Designing a nanobody against a bacterial DUF493 protein

The target is a bacterial DUF493 domain-containing protein, or possibly one domain of it: MSPSGKEETPLEFPLECHFRIIAEDLQNMHFVIETVLMELGVHDPLEQSNTSAKGKYISFSVSTSVESLDKLNKIDKELRLIQGVKMVL

The starting nanobody, numbered sequentially like the target rather than by an antibody scheme: QVQLQESGGGLVQAGGSLRLSCAASGSTSDSIEMGWYRQAPGKLRELVAAIYYHGSTDYADSVKGRFTISRDNAKNTVYLQMNSLKAEDTAVYYCNAEAYDDGDFVDYWGQGTQVTVSS

All structures and outcomes here are computed, so the rankings reflect predicted interfaces and not measured affinities.

The first mutant combines Tyr52Asp and His54Gly in CDR2. The starting nanobody has no reliable placement on the target, so neither old residue has known contacts. The mutant scores above the start and becomes the template, the running best on which later mutants are built. Asp52 forms a salt bridge with target Lys86, despite lying near the like-charged target Glu24, while Gly54 makes no lasting contact. The charge pair may anchor the loop, though neither substitution is tested alone.

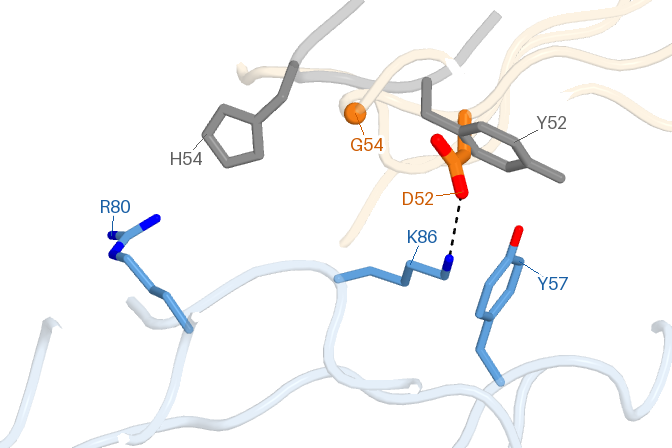
Tyr52Asp and His54Gly with target Tyr57, Arg80 and Lys86, showing old side chains in gray, new ones in orange and target residues in blue. In every panel, a dashed line is a polar contact in that particular model; a bond that most other predictions lack is treated as absent in the text.

Next come Asp52Gln and Asp58Pro in CDR2, with Glu98Gln and Tyr100Trp in CDR3. In the template, Asp52 pairs with target Lys86, Asp58 grazes target Lys56, Glu98 contacts target Ser52 and Tyr57, and Tyr100 lies against target Arg20, Ile22, Ser59 and Leu89. This mutant ranks worse, and its placement becomes uncertain. It removes acidic groups facing a lysine-rich surface and enlarges a well-packed ring, and either could contribute.

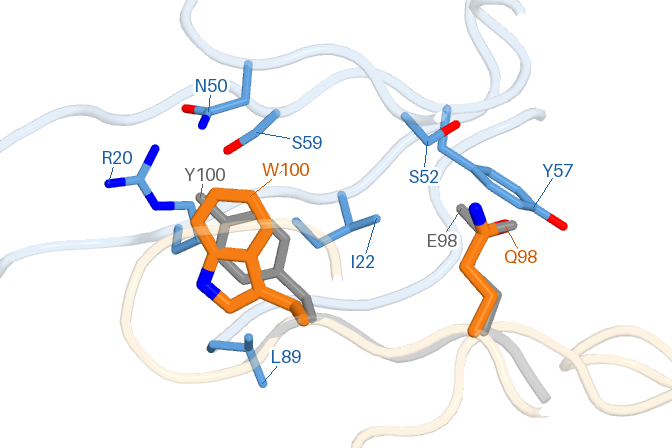
Tyr100Trp and Glu98Gln with target Arg20, Ile22, Ser52, Tyr57 and Ser59.

Asp30Asn neutralizes a CDR1 residue that only brushes target Met87. It is superior by the score and is carried forward. Asn30 makes the same faint contact, while binder Asp58 gains a salt bridge to target Lys56 and binder Glu33 stops resting against that lysine. A neutral amide may be easier to accommodate beside a nonpolar methionine.

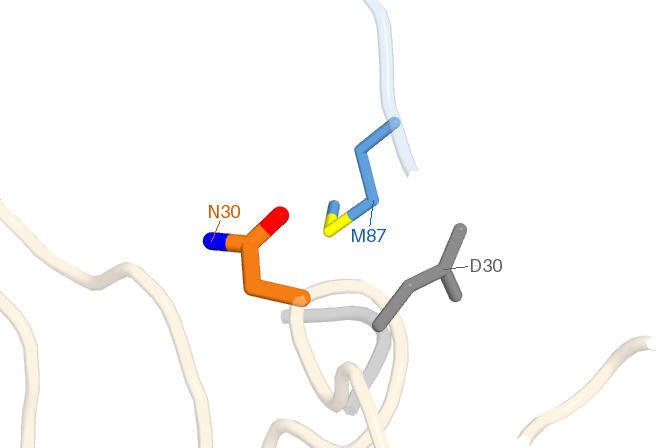
Asp30Asn with target Met87.

Ser31Val alters the neighboring CDR1 position, also at the fringe of target Met87. It ranks level with the template and is set aside. Valine makes no closer contact than serine, and the links that binder Tyr100 gains to target Asn50 and Leu89 bring no evident benefit.

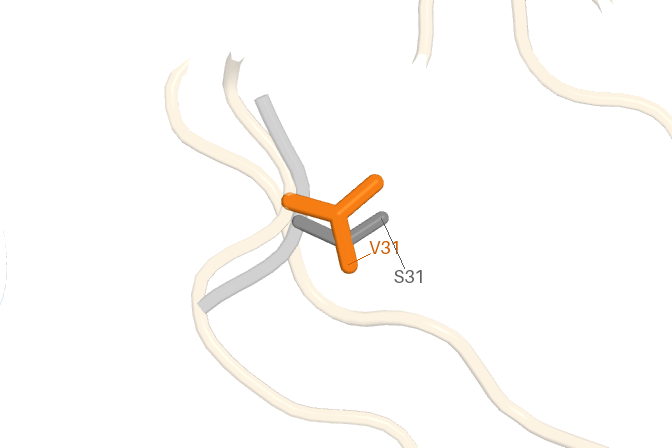
Ser31Val, with no target residue close enough to draw.

In CDR3, Asp104Glu lengthens a side chain that hydrogen bonds to target Asn50. The score is essentially unchanged, and the template stays. Glu104 only skims Asn50, while binder Tyr100 picks up contact with target Leu89. The lost hydrogen bond seems dispensable.

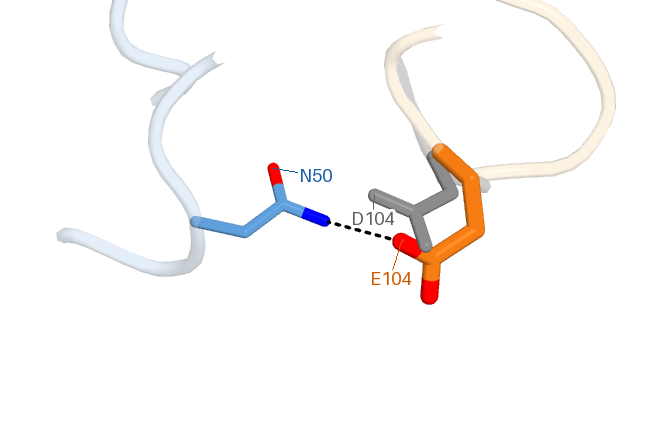
Asp104Glu with target Asn50.

Asn96Gly removes a CDR3 side chain that hydrogen bonds to target Lys54. The mutant scores below the template. Gly96 has no stable contact, framework Tyr37 no longer rests against Lys54, and binder Glu98 loses its salt bridge to the same lysine. Asn96 probably helps hold this target loop residue where its other partners can reach it.

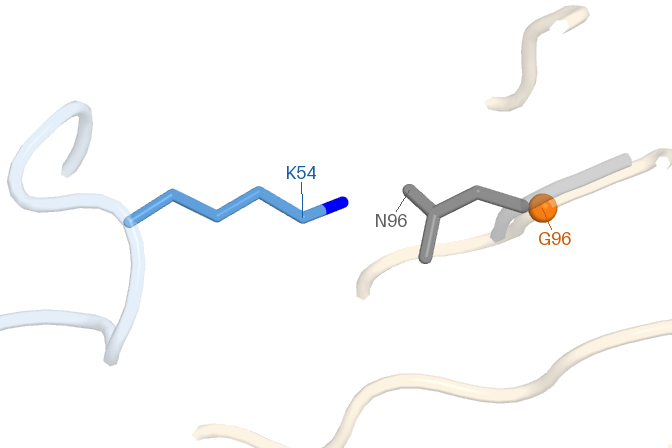
Asn96Gly with target Lys54.

Asp52Ile and Tyr100Ser are tried together. Asp52 pairs with target Lys86, and Tyr100 lies against target Arg20, Ile22 and Ser59, hydrogen bonding to the serine. The result is far inferior by the score, with no dependable binding pose. Isoleucine cannot form a salt bridge and serine cannot cover the same surface as a ring, but their separate costs are unknown.

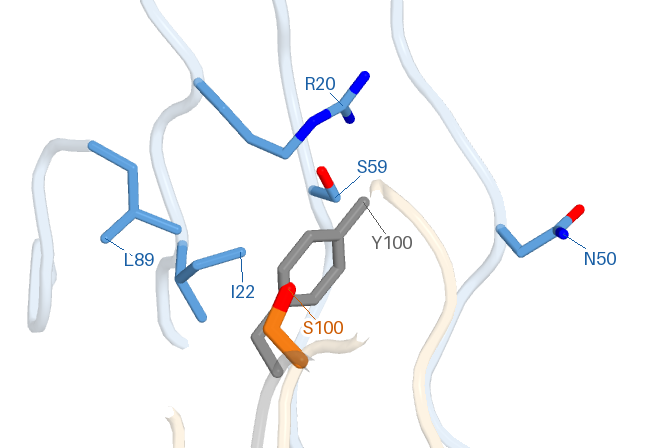
Tyr100Ser with target Arg20, Ile22, Asn50, Ser59 and Leu89.

Tyr100Ala alone trims that same CDR3 residue, which covers target Arg20, Ile22 and Ser59, to a methyl group. It ranks far worse, and the nanobody can no longer be placed with confidence. Tyrosine offers a broad face for packing and a hydroxyl for hydrogen bonding, a combination that appears central on these target strands.

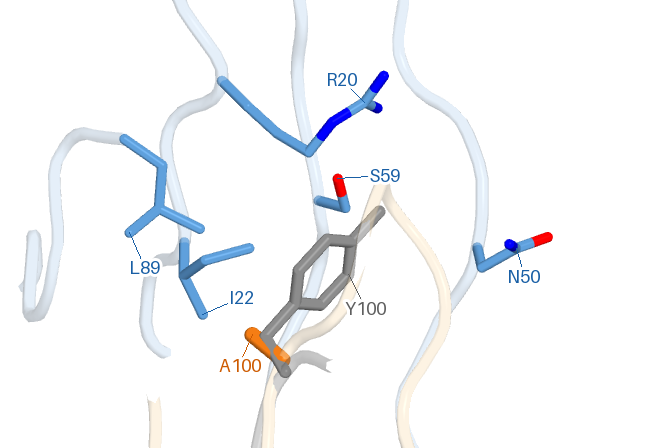
Tyr100Ala with target Arg20, Ile22, Asn50, Ser59 and Leu89.

Glu98Tyr replaces a CDR3 acid that hydrogen bonds to target Ser52, pairs with target Lys54 and leans on target Tyr57. This mutant scores far below the template. Tyr98 touches the same residues but loses the hydrogen bond and salt bridge. Binder Ile32, Tyr37 and Asp58 also lose interactions with target Lys86, Lys54 and Lys56, respectively. The site seems to need the carboxylate, and the bulky ring may displace its neighbors.

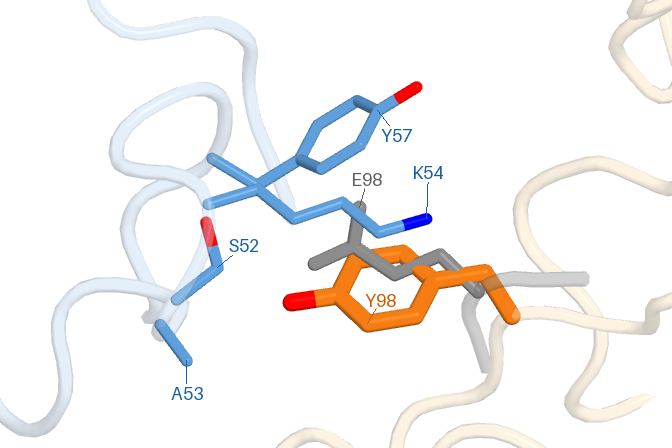
Glu98Tyr with target Ser52, Ala53, Lys54 and Tyr57.

Tyr53Asn changes a CDR2 residue with no consistent target contact. The mutant ranks better and takes over as the template. Asn53 hydrogen bonds to the backbone of target Lys86, whose side chain already pairs with binder Asp52. A short amide suits an exposed strand backbone, and this bond apparently outweighs losing binder Tyr37's hydrogen bond to target Lys54 and binder Asp58's salt bridge to target Lys56.

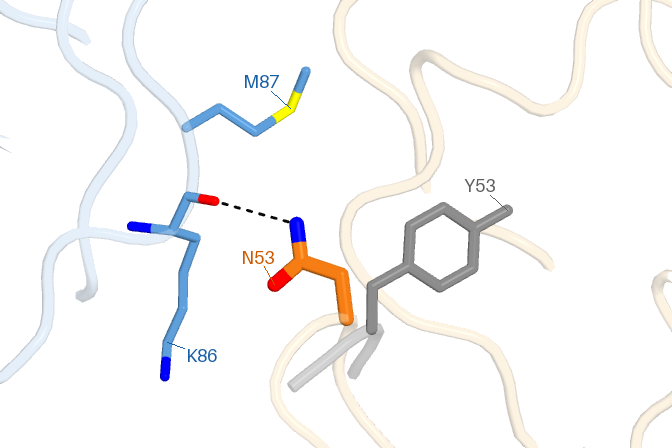
Tyr53Asn with target Lys86 and Met87.

Asp107Gln takes the charge off a CDR3 residue that forms a salt bridge with target Lys54. By the score, it is inferior. Gln107 hardly reaches the lysine, and binder Glu98 loses its bonds to target Ser52 and Lys54. Binder Tyr37 trades packing against Lys54 for a hydrogen bond. As with Asn96Gly, removing one partner of this lysine seems to loosen the surrounding network.

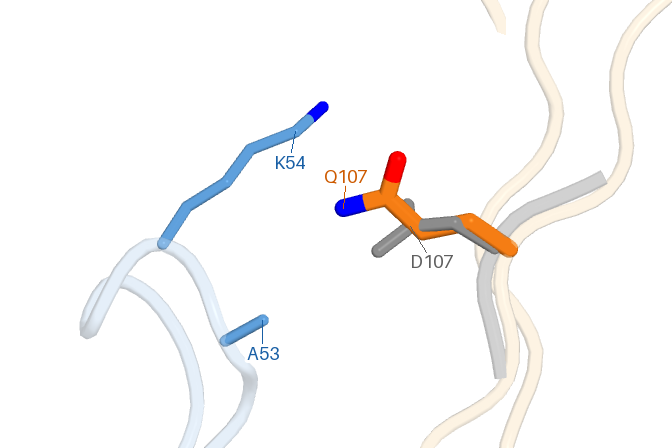
Asp107Gln with target Ala53 and Lys54.

Ile32Ser puts a small polar residue at a CDR1 position nestled against target Ile22, Tyr57 and Lys86. It ranks far worse than the template and yields no trustworthy pose. Isoleucine probably fills a nonpolar patch formed by those side chains, including the lysine's hydrocarbon stem, which serine would leave uncovered.

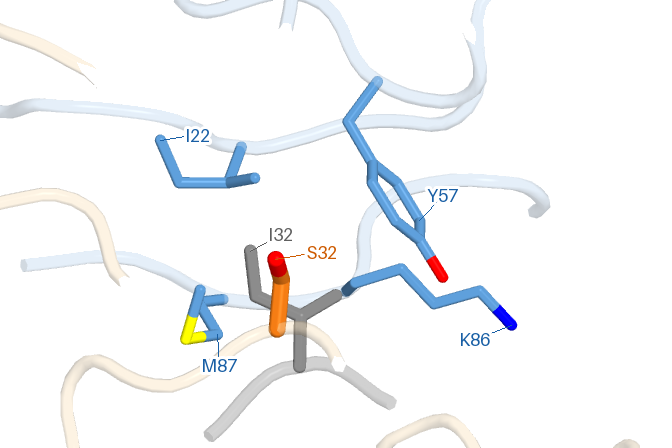
Ile32Ser with target Ile22, Tyr57, Lys86 and Met87.

Another mutant combines Thr28Ile, Ser31Val and Met34Glu in CDR1 with Asp104Glu in CDR3. Thr28 and Met34 have no persistent target contacts, Ser31 brushes target Met87, and Asp104 hydrogen bonds to target Asn50. The combination scores above the template and replaces it. Ile28 and Glu34 remain out of steady contact, while Val31 and Glu104 touch only lightly. However, binder Asn30 now settles against target Met87 and Leu89, and binder Asp52 is no longer close to target Glu24. A shift in the loops may explain the gain. Ser31Val and Asp104Glu were each neutral on an earlier template, and no single substitution can be credited.

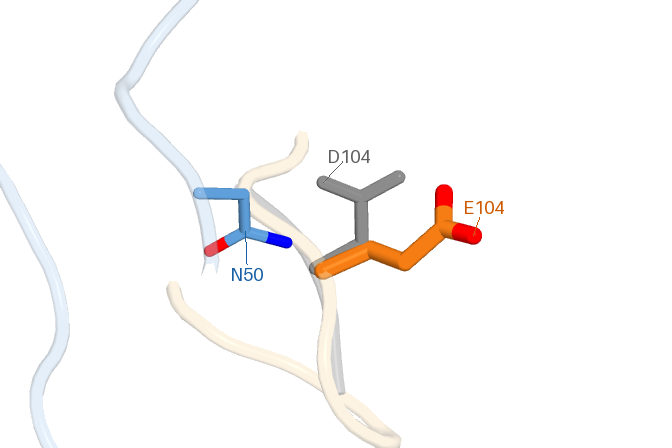
Asp104Glu with target Asn50.

Asp102Arg reverses the charge of a CDR3 residue that does not steadily touch the target. The ranking hardly moves, so the template is kept. Arg102 finds no partner either, which suggests that charge matters little here.

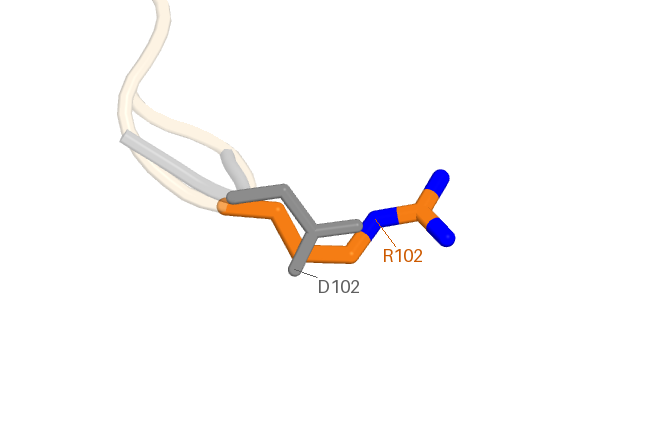
Asp102Arg, with no target residue close enough to draw.

Asp52Gln, now on its own, changes the CDR2 partner in the salt bridge with target Lys86. The mutant is inferior by the score. Gln52 hydrogen bonds to target Glu24, Tyr57 and Lys86, but the charge pair is gone, as is binder Asn53's bond to the Lys86 backbone. The short, charged aspartate seems to secure this lysine better than a longer, neutral amide does.

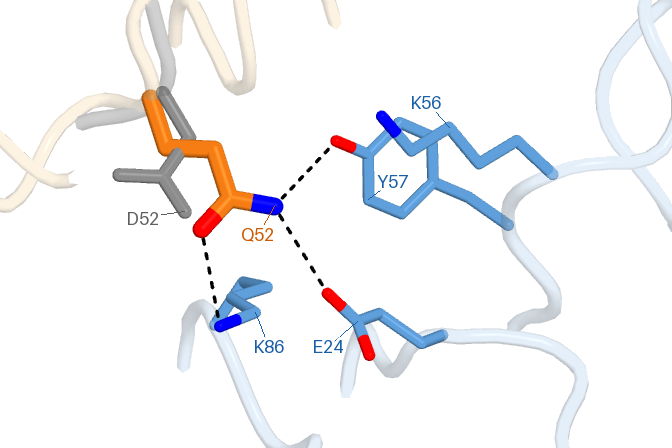
Asp52Gln with target Glu24, Lys56, Tyr57 and Lys86.

Val31Leu, Ile32Tyr, Asp58Gln and Tyr100Leu arrive together, spanning all three CDRs. Val31 and Asp58 lightly touch target Met87 and Lys56, respectively. Ile32 sits against target Ile22, Tyr57 and Lys86, and Tyr100 hydrogen bonds to target Arg20 and Ser59 while covering target Ile22. The mutant scores far below the template, and its pose is unresolved. Positions 32 and 100 are the likeliest causes, since both proved sensitive alone: tyrosine may crowd the former, and leucine cannot supply the latter's side-chain hydrogen bonds.

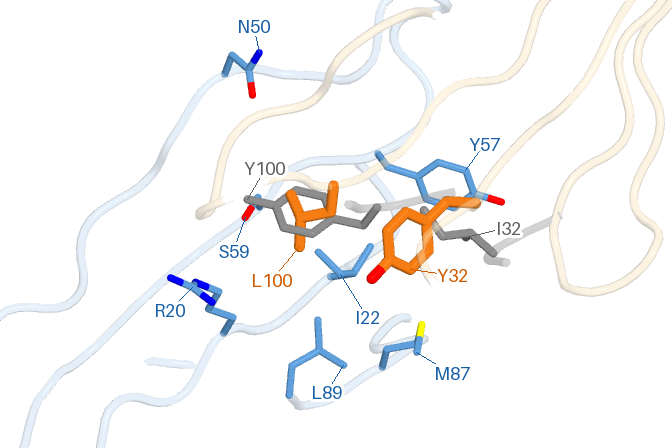
Tyr100Leu and Ile32Tyr with target Arg20, Ile22, Tyr57, Ser59 and Met87.

Ser29Pro in CDR1 is paired with Asp58Glu in CDR2. Ser29 has no regular target contact, and Asp58 grazes target Lys56. The pair ranks about even with the template and is not adopted. Pro29 stays clear of the target, Glu58 forms a salt bridge with Lys56, and binder Ile32 gains contact with target Met87. Binder Asp52 is again near target Glu24, and that repulsion may offset the gains.

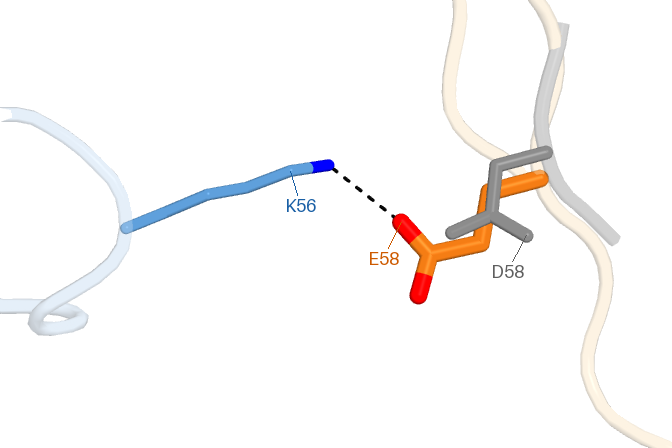
Asp58Glu with target Lys56.

Ser56Thr adds a methyl group to a CDR2 residue with no sustained target contact. It scores much the same, leaving the template in place. Thr56 also stays off the interface, so the extra group has little to act on.

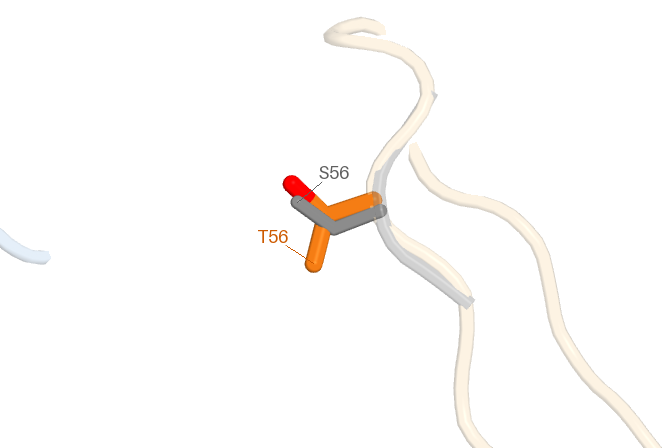
Ser56Thr, with no target residue close enough to draw.

The best design overall carries Thr28Ile, Asp30Asn, Ser31Val, Met34Glu, Tyr52Asp, Tyr53Asn, His54Gly and Asp104Glu. It ranks far better than the start, and its interface is predicted with confidence.

Its sequence is: QVQLQESGGGLVQAGGSLRLSCAASGSISNVIEEGWYRQAPGKLRELVAAIDNGGSTDYADSVKGRFTISRDNAKNTVYLQMNSLKAEDTAVYYCNAEAYDDGEFVDYWGQGTQVTVSS

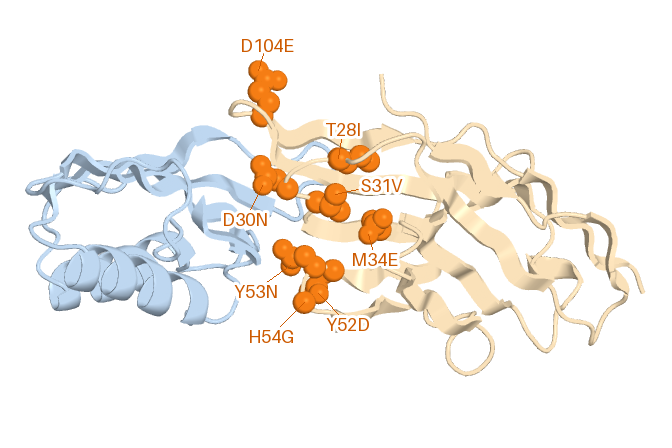
The final complex, with the target in pale blue, the binder in pale orange and side chains that differ from the start as orange spheres.

On this target, the predictions favor nonpolar cover for the strands around Ile22 and Tyr57. Binder position 32 supplies it with a branched aliphatic side chain, and position 100 with a tyrosine that also hydrogen bonds to target Arg20 and Ser59. Binder Phe105 lies across the same area and the adjoining target loop, although it was never varied.

The predictions also favor acidic and polar partners for the target's lysines. Target Lys86 takes binder Asp52 at its side chain and Asn53 at its backbone. Target Lys54 is held by binder Glu98, Asp107 and Asn96, with Tyr37 alongside. Target Lys56 pairs with binder Glu33, another untested position. Beside target Met87, neutral asparagine is preferred to aspartate at binder position 30.

The changes to avoid are shrinking binder Ile32 or Tyr100, removing the charge at binder positions 52, 98 or 107, and stripping the side chain from Asn96. Binder positions 56, 102 and 104 tolerate the substitutions tried. Extra contacts are not enough to raise the predicted ranking, especially when they come at the cost of a salt bridge to target Lys54 or Lys86.